# Mutating a minibinder against an aldo/keto reductase

A tyrosine sits on a helix near a short strand of the target, an aldo/keto reductase from Myxococcota. All structures and binding effects described here are computed, not measured.

Target: MRMRRLGPDGPTVSVVGLGGMLLSISGRPPVDQAVRVIQTALDNGVTLIDTADAYCLDESDFHHNERLIARTLIGRTEEVTVMTKVGCRRPGGAWTVDGDPKYLTQAVESSLRAFDKDCLEVVTLHSPDVRVPFEESVGALARLREQGKIRHVGLSNVSVEHIERARAVTPILCVQNRWNPLAREVEKNGVLEYCRKHELGFVAYAPFGGTLGAPTLTTLGKLGEQARRRRMSPYRLVLAWMLNKSPVSFVIPGARRPESVEDTAPAGAVELDADAVRAIENSLPTP

Starting binder: EVVVAFYVDISDLDDDELEKLKKKLAKLARKETGIDSDDEDDFESEIFYGPDDGEAFIFIILP

In silico complex, binder last:
């Protein structure tokens, strides 16, 4: 498992993390299986776990994923960095954004309680709320950082403009945006290059894709030939490719089964030279 | 052999529907590659279930 520094003054963590969402939303596995997924990740050298207060079924179930992770880690001795998020709500199971400074402050206090901690290592603003001045949302997390309740602030679902505005308010550790072979905007909109240039961690969420709409068939060209030549699953190959495209990238694949982690975690040890990266890129549909 | 990769939503498919999908994908893979066959079943397939059980990679392997 390759290790990288997660942003300025940040922890050194595994380049493959565990995304917690699938363990706590609709279709969640039985609790014993969810615990085995987390334990399998740690046993495979994962030291980065991504969660959020909103990883749950609905508002009655808020903090479900945070509590699951916190409870599972009690019996472990490994140094694990947990990234959580605030700024979403789950009314009736829907996803809404709430960037109000008072809400964000209360949400972090609730996450501190869910983890039974005085300080959260990384707290990410889950998404910009267009109804709230962005600097006010970031300012709430900045004040919590100054109070010692948050060590590091992250951003998610942001543009370069958002990142620059946030950095004028407080140090930013990392950016978490969608990146996969079907969603390559961060390669073109300047976000990935901005993170590289300023040594911010870039955390790819949804690394295999997402909803393509009603039954959409997407060809990935000759990606399968590259996977077979290298004797790895397409999931491991995609993760390895993204990890070798940027020296500041991290991936947080989700899992509902331990077997998925056993497939994806070894991507962190796959070395690809420039020719291999180019061959894999050339196997994909033109961006 | 030639391998064409597809990424598909399979969340609502039973086993019979999945087999029909694989045959459809083989037809598309032949069209994409120009490899013709007298037997529409003359292909192999490999499925890779995602961490979310609703999505998969399917490889169509043409001889």
């Amino acid at each position: 498992m390759r290790m990288r520094r997660l942003g300025p003054d940040g922890p050194t963590v595994s380049v493959v993390g565990l995304g917690g969402m699938l363990l706590s939303i609709s279709g969640r596995p039985p609790v014993d299986q969810a615990v085995r997924v987390i334990q399998t990740a740690l046993d495979n050298g994962v030291t980065l776990i991504d969660t959020a207060d909103a990883y749950c079924l609905d508002e009655s179930d808020f903090h479900h994923n945070e509590r699951l992770i916190a409870r599972t880690l009690i019996g472990r001795t490994e140094e694990v960095t947990v990234m959580t998020k605030v700024g979403c709500r789950r009314p009736g199971g829907a996803w809404t954004v709430d960037g109000d400074p008072k809400y964000l402050t209360q949400a972090v206090e609730s996450s501190l309680r869910a983890f039974d901690k005085d300080c959260l290592e990384v707290v990410t603003l889950h998404s910009p709320d267009v109804r709230v001045p962005f600097e006010e949302s970031v300012g709430a997390l900045a004040r919590l950082r100054e109070q010692g309740k948050i060590r590091h602030v992250g951003l998610s679902n942001v543009s370069v403009e958002h990142i620059e505005r946030a950095r004028a308010v407080t140090p930013i550790l990392c950016v978490q945006n969608r990146w996969n072979p079907l969603a390559r905007e961060v390669e073109k909109n300047g976000v990935l290059e901005y993170c590289r240039k300023h040594e911010l961690g870039f955390v790819a969420y949804a690394p295999f894709g997402g909803t393509l709409g009603a039954p959409t068939l997407t060809t990935l060209g000759k990606l399968g030939e590259q996977a077979r030549r290298r004797r790895m699953s397409p999931y491991r190959l995609v993760l390895a490719w993204m990890l070798n495209k940027s020296p500041v990238s991290f991936v947080i694949p989700g899992a509902r089964r331990p077997e998925s982690v056993e497939d994806t975690a070894p991507a962190g040890a796959v070395e690809l030279d420039a020719d291999a990266v180019r061959a894999i890129e050339n196997s994909l549909p033109t961006p | 052999e030639v391998v064409v990769a597809f990424y598909v939503d399979i969340s609502d498919l039973d086993d019979d529907e999945l087999e029909k999908l694989k045959k459809k994908l083989a037809k598309l893979a032949r069209k994409e590659t120009g490899i013709d066959s007298d037997d529409e079943d003359d292909f192999e397939s490999e499925i890779f279930y995602g961490p979310d059980d609703g999505e998969a990679f399917i490889f169509i392997i043409l001889p």

The template is the best design so far, initially this 63-residue binder, which has no reliable pose. Mutations are always in the binder, and the residues they contact are the target's.

## Ala5Ile and Gly50Phe

What do larger hydrophobic residues do in the unplaced binder's first strand and a loop?

Prediction: The mutant scores below the template and is dropped. It also lacks a reliable pose, so contacts cannot explain the result.

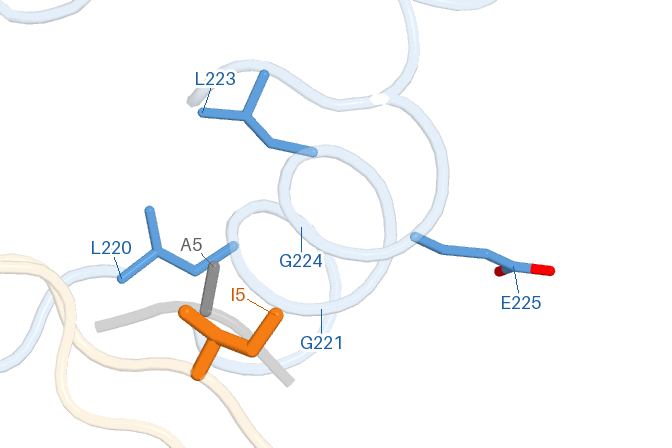
Ala5Ile near target Leu220 and Gly221, with the old side chain gray, the new one orange and target residues blue. Each close-up shows one of several predicted models, with close polar atoms joined by dashes; the text goes by what most predictions agree on, which may be fewer bonds.

## Tyr7Leu and Phe57Ile

Neither aromatic has dependable contacts, so what happens when strands one and three receive aliphatic residues instead?

Prediction: Scoring above the template, this mutant replaces it. A pose emerges: Leu7 pairs backbones with Thr218 and packs against Leu220, while Ile57 meets Leu220, Pro234 and Tyr235. Compact side chains may fit this hydrophobic patch better, though neither mutation earns the credit alone.

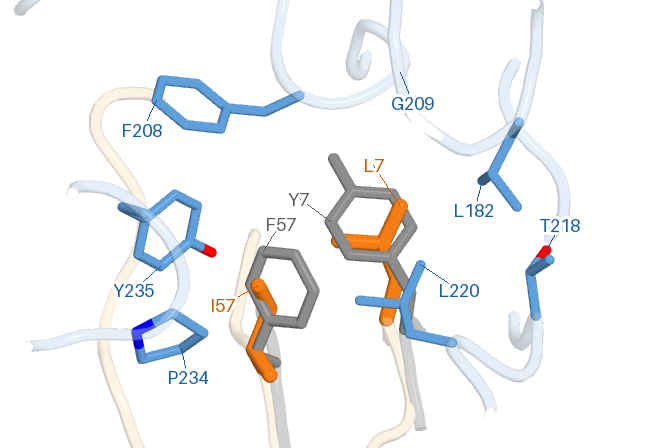
Tyr7Leu and Phe57Ile with target Thr218, Leu220, Pro234 and Tyr235.

## Phe48Trp

Phe48, in strand two, rests against Ser233, Pro234 and Tyr235. How does a larger ring fare?

Prediction: It scores far below the template, which stays. The pose becomes unreliable, perhaps because this particular template cannot accommodate the indole.

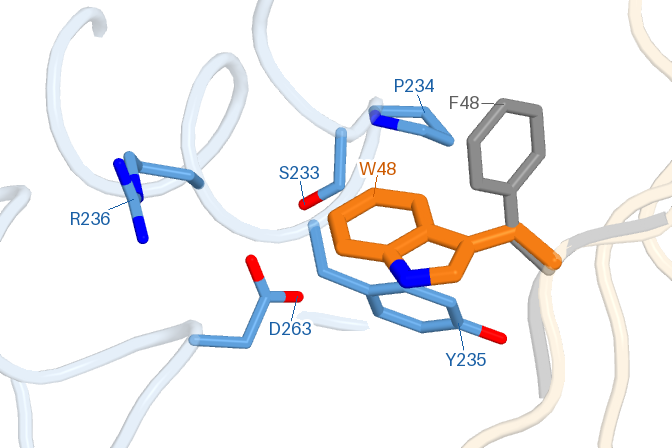
Phe48Trp laid onto the earlier pose, beside target Ser233, Pro234 and Tyr235.

## Glu55Tyr

What if tyrosine replaces Glu55, which only grazes Phe208, Gly210 and Tyr235 from strand three?

Prediction: The mutant scores above the template and is kept. Tyr55 packs against Ala214 and hydrogen-bonds to the backbone of Ala214 and Pro215. A rigid ring with a polar tip probably suits this target loop.

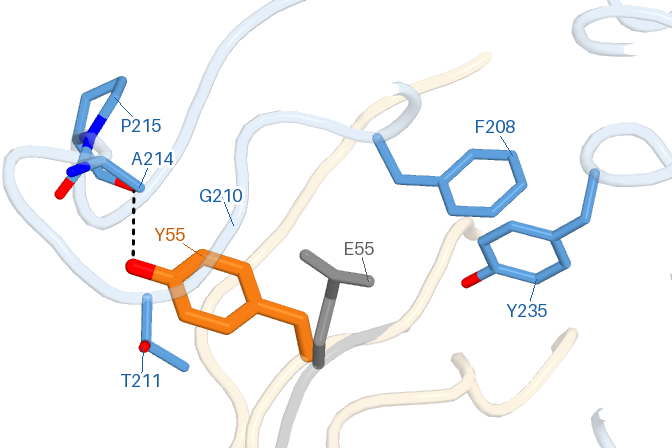
Glu55Tyr beside target Gly210, Ala214 and Pro215.

## Val8Ile

Val8, in strand one, scarcely reaches Thr216 and Leu217. Does one more carbon matter?

Prediction: The mutant scores far below the template and is discarded. No dependable pose remains, a loss that valine's faint contacts do not explain.

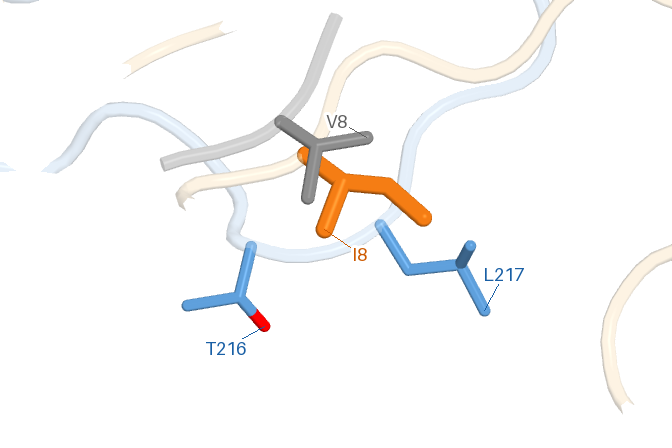
Val8Ile near target Thr216 and Leu217.

## Leu7Pro

Leu7 pairs with the Thr218 backbone and leans on Leu220. What does proline do here?

Prediction: Proline scores far below leucine, which is retained. The pose is no longer reliable. Proline lacks an amide hydrogen and distorts strands, so it likely disrupts the pairing.

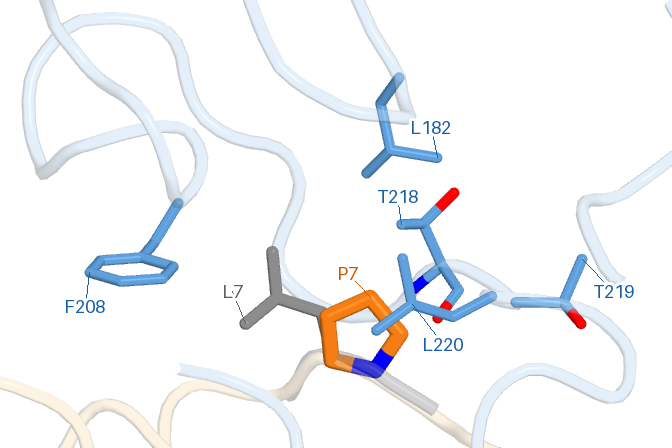
Leu7Pro laid onto the earlier pose, near target Thr218 and Leu220.

## Phe59Leu

How does leucine compare with Phe59, which covers Gly224, Ala227, Arg228 and Pro234 from strand three?

Prediction: Leucine scores above phenylalanine and joins the template. It keeps only Gly224 and Arg228, but binder Ala5 now packs against Leu220, and binder Pro51 against Gly254. Less bulk at the target helix may let the binder settle elsewhere.

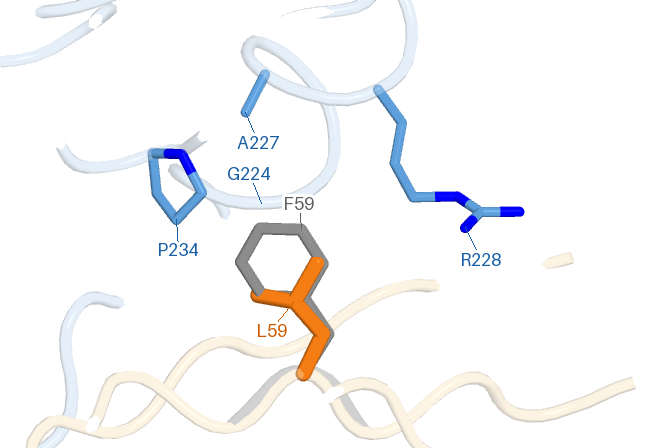
Phe59Leu facing target Gly224, Ala227, Arg228 and Pro234.

## Tyr49His and Pro51Asn

In the binder loop, Tyr49 brushes Tyr235 and Arg257, and Pro51 lies against Phe208, Tyr235 and Gly254. What comes of changing both?

Prediction: The mutant scores about level with the template and is not adopted. Asn51 trades Tyr235 for Leu22, and the loop gains hydrogen bonds to Ser260 and Arg256 but loses one to Tyr235. These exchanges may cancel.

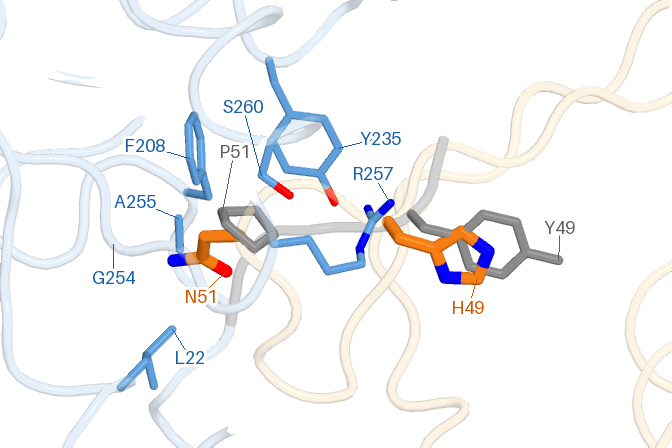
Tyr49His and Pro51Asn near target Leu22, Phe208, Tyr235 and Arg257.

## Glu1Asp and Tyr55Gln

Terminal Glu1 forms a salt bridge with Arg228, and Tyr55 contacts Gly210 and the Ala214 and Pro215 backbone. How do smaller residues fare?

Prediction: Together they score below the template and are dropped. Asp1 loses the bridge, and Gln55 bonds to the Phe208 backbone and Tyr235 instead. Either shorter reach or the missing ring could be responsible.

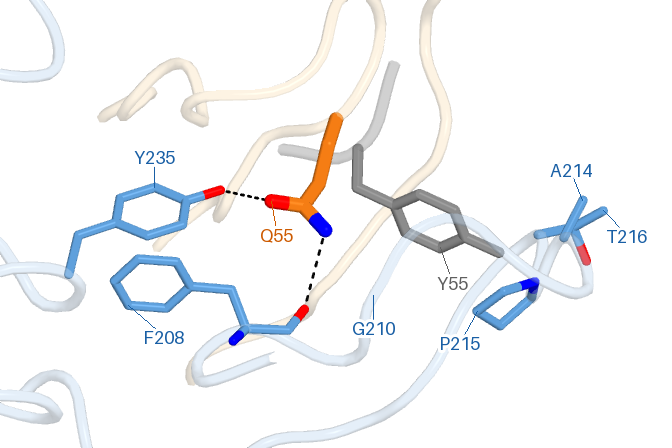
Tyr55Gln among target Phe208, Ala214, Pro215 and Tyr235.

## Phe48Trp and Ala56Glu

Phe48 still lies along Ser233 to Tyr235, while Ala56, in strand three, just skims Tyr235. What happens when both grow?

Prediction: The template stands, as this mutant scores far below it. No reliable pose survives. Tryptophan alone had that effect earlier, so the glutamate's role is unclear.

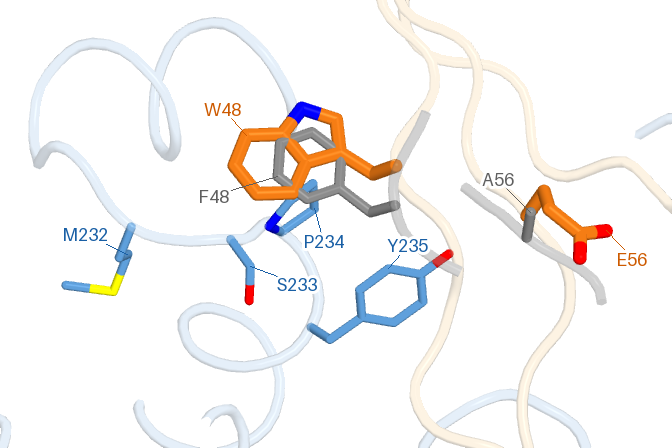
Phe48Trp and Ala56Glu near target Ser233, Pro234 and Tyr235.

## Val4Ile, Phe6Met and Leu28Glu

In strand one, Val4 grazes Thr219 and Gly221, and Phe6 rests on Thr219. Leu28 meets Leu217 from the binder helix. What follows from replacing all three?

Prediction: The trio scores below the template and is set aside. Ile4 remains peripheral and Met6 adds Leu217, which Glu28 hardly reaches. A charge facing leucine is a plausible cost, but is not tested alone.

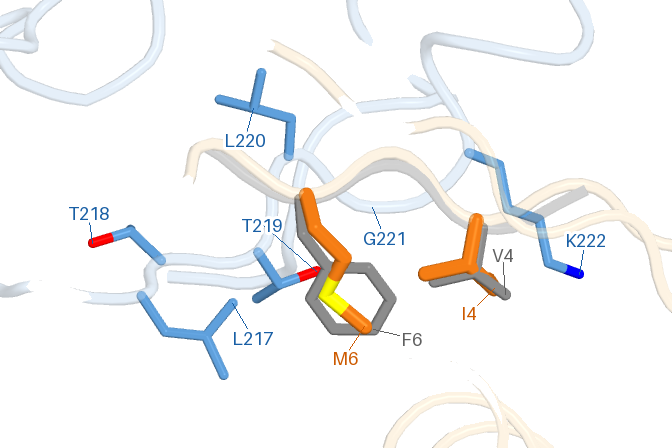
Val4Ile and Phe6Met along target Leu217 to Lys222.

## Val3Asp and Leu7His

Val3 lies against Gly224, Glu225 and Arg228, and Leu7 against Gly209 and Leu220. How does strand one respond to polar replacements?

Prediction: This mutant scores far below the template and is discarded. Asp3 gains a salt bridge with Arg228, but His7 loses Gly209, and two binder hydrogen bonds to Tyr235 vanish. Burying polar groups may cost more than the bridge returns.

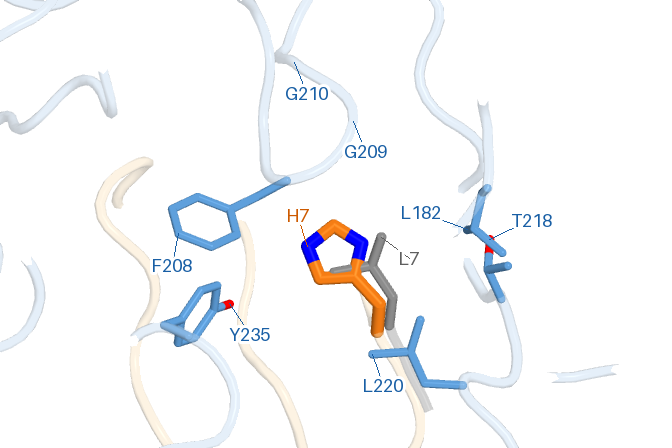
Leu7His near target Phe208, Gly209, Thr218 and Leu220.

## Asp9His, Tyr49His and Pro51Asn

Asp9, in strand one, packs and pairs backbones with Thr216. What if it changes along with Tyr49, near Arg257, and Pro51, on Phe208, Tyr235 and Gly254?

Prediction: The combination scores above the template, and all three mutations carry forward. The loop rearranges much as before. Since the loop pair alone was neutral, Asp9His appears to make the difference in this setting, although its unchanged contacts do not show why.

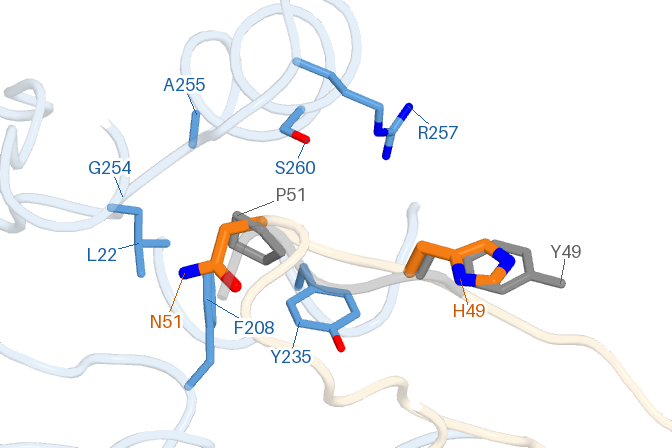
Tyr49His and Pro51Asn with target Leu22, Phe208, Gly254 and Ser260.

## Phe48Trp and Asp53Asn

Phe48 contacts Ser233 to Tyr235, and Asp53, in the loop, touches Leu22. How does this pair fare?

Prediction: It scores above the template and takes its place. Trp48 preserves phenylalanine's contacts, and Asn53 adds a hydrogen bond to the Gly210 backbone. The loop gains backbone bonds to Tyr235 and Arg257, while releasing one to Ser260. Tryptophan's earlier losses suggest that it depends on its surroundings, perhaps the remodelled loop.

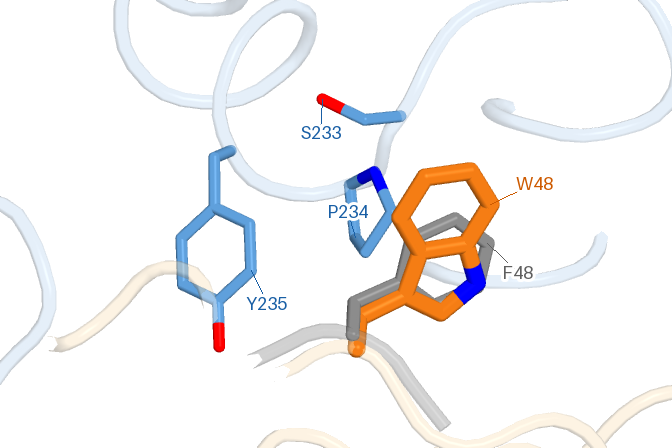
Phe48Trp against target Ser233, Pro234 and Tyr235.

## Gly50Gln

The backbone of loop residue Gly50 hydrogen-bonds to Tyr235. What does adding a side chain do?

Prediction: Glutamine scores far below glycine, which stays. Gln50 gains contacts with Phe208 and Tyr235, but hydrogen bonds from His49 to Arg257 and from Asn51 to Tyr235 are lost. The loop may need glycine's small size or flexibility.

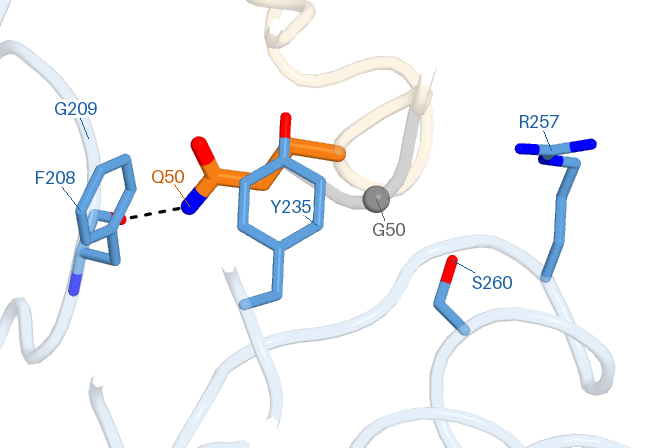
Gly50Gln near target Phe208, Tyr235 and Arg257.

## The resulting design

The best design is the template produced by Phe48Trp and Asp53Asn. It scores far above the start, with a confidently predicted interface.

Final binder: EVVVAFLVHISDLDDDELEKLKKKLAKLARKETGIDSDDEDDFESEIWHGNDNGYAIILIILP

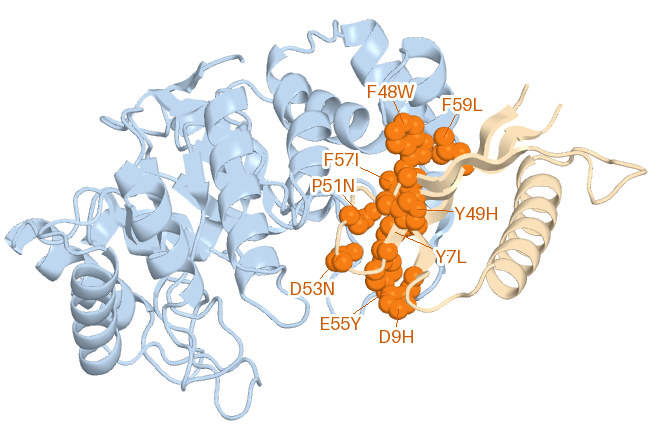
The final complex, with the target pale blue, the binder pale orange and changed side chains as orange spheres.

## What does this target want from a binder?

The predictions favor a strand whose positions 5, 7 and 9 pair with the target backbone from Thr216 to Gly221. Compact aliphatic residues suit the neighboring surface: Leu7 and Ile57 at target Leu220, and Val3 and Leu59 at target Gly224 and Arg228. Binder Glu1 and Glu46 form salt bridges with that arginine, and binder Leu25 and Leu28 cover target Leu217.

Around target Tyr235, the models favor an aromatic at binder position 48, glycine at 50 and a hydrogen-bonding loop whose Asp52 engages target Arg257. Binder Tyr55 supplies a ring and hydroxyl for the target loop at Gly210 to Pro215.

They disfavor proline at 7, isoleucine at 8 and glutamine at 50, as well as polar residues placed together at 3 and 7. Tryptophan at 48 is favored only alongside the altered loop.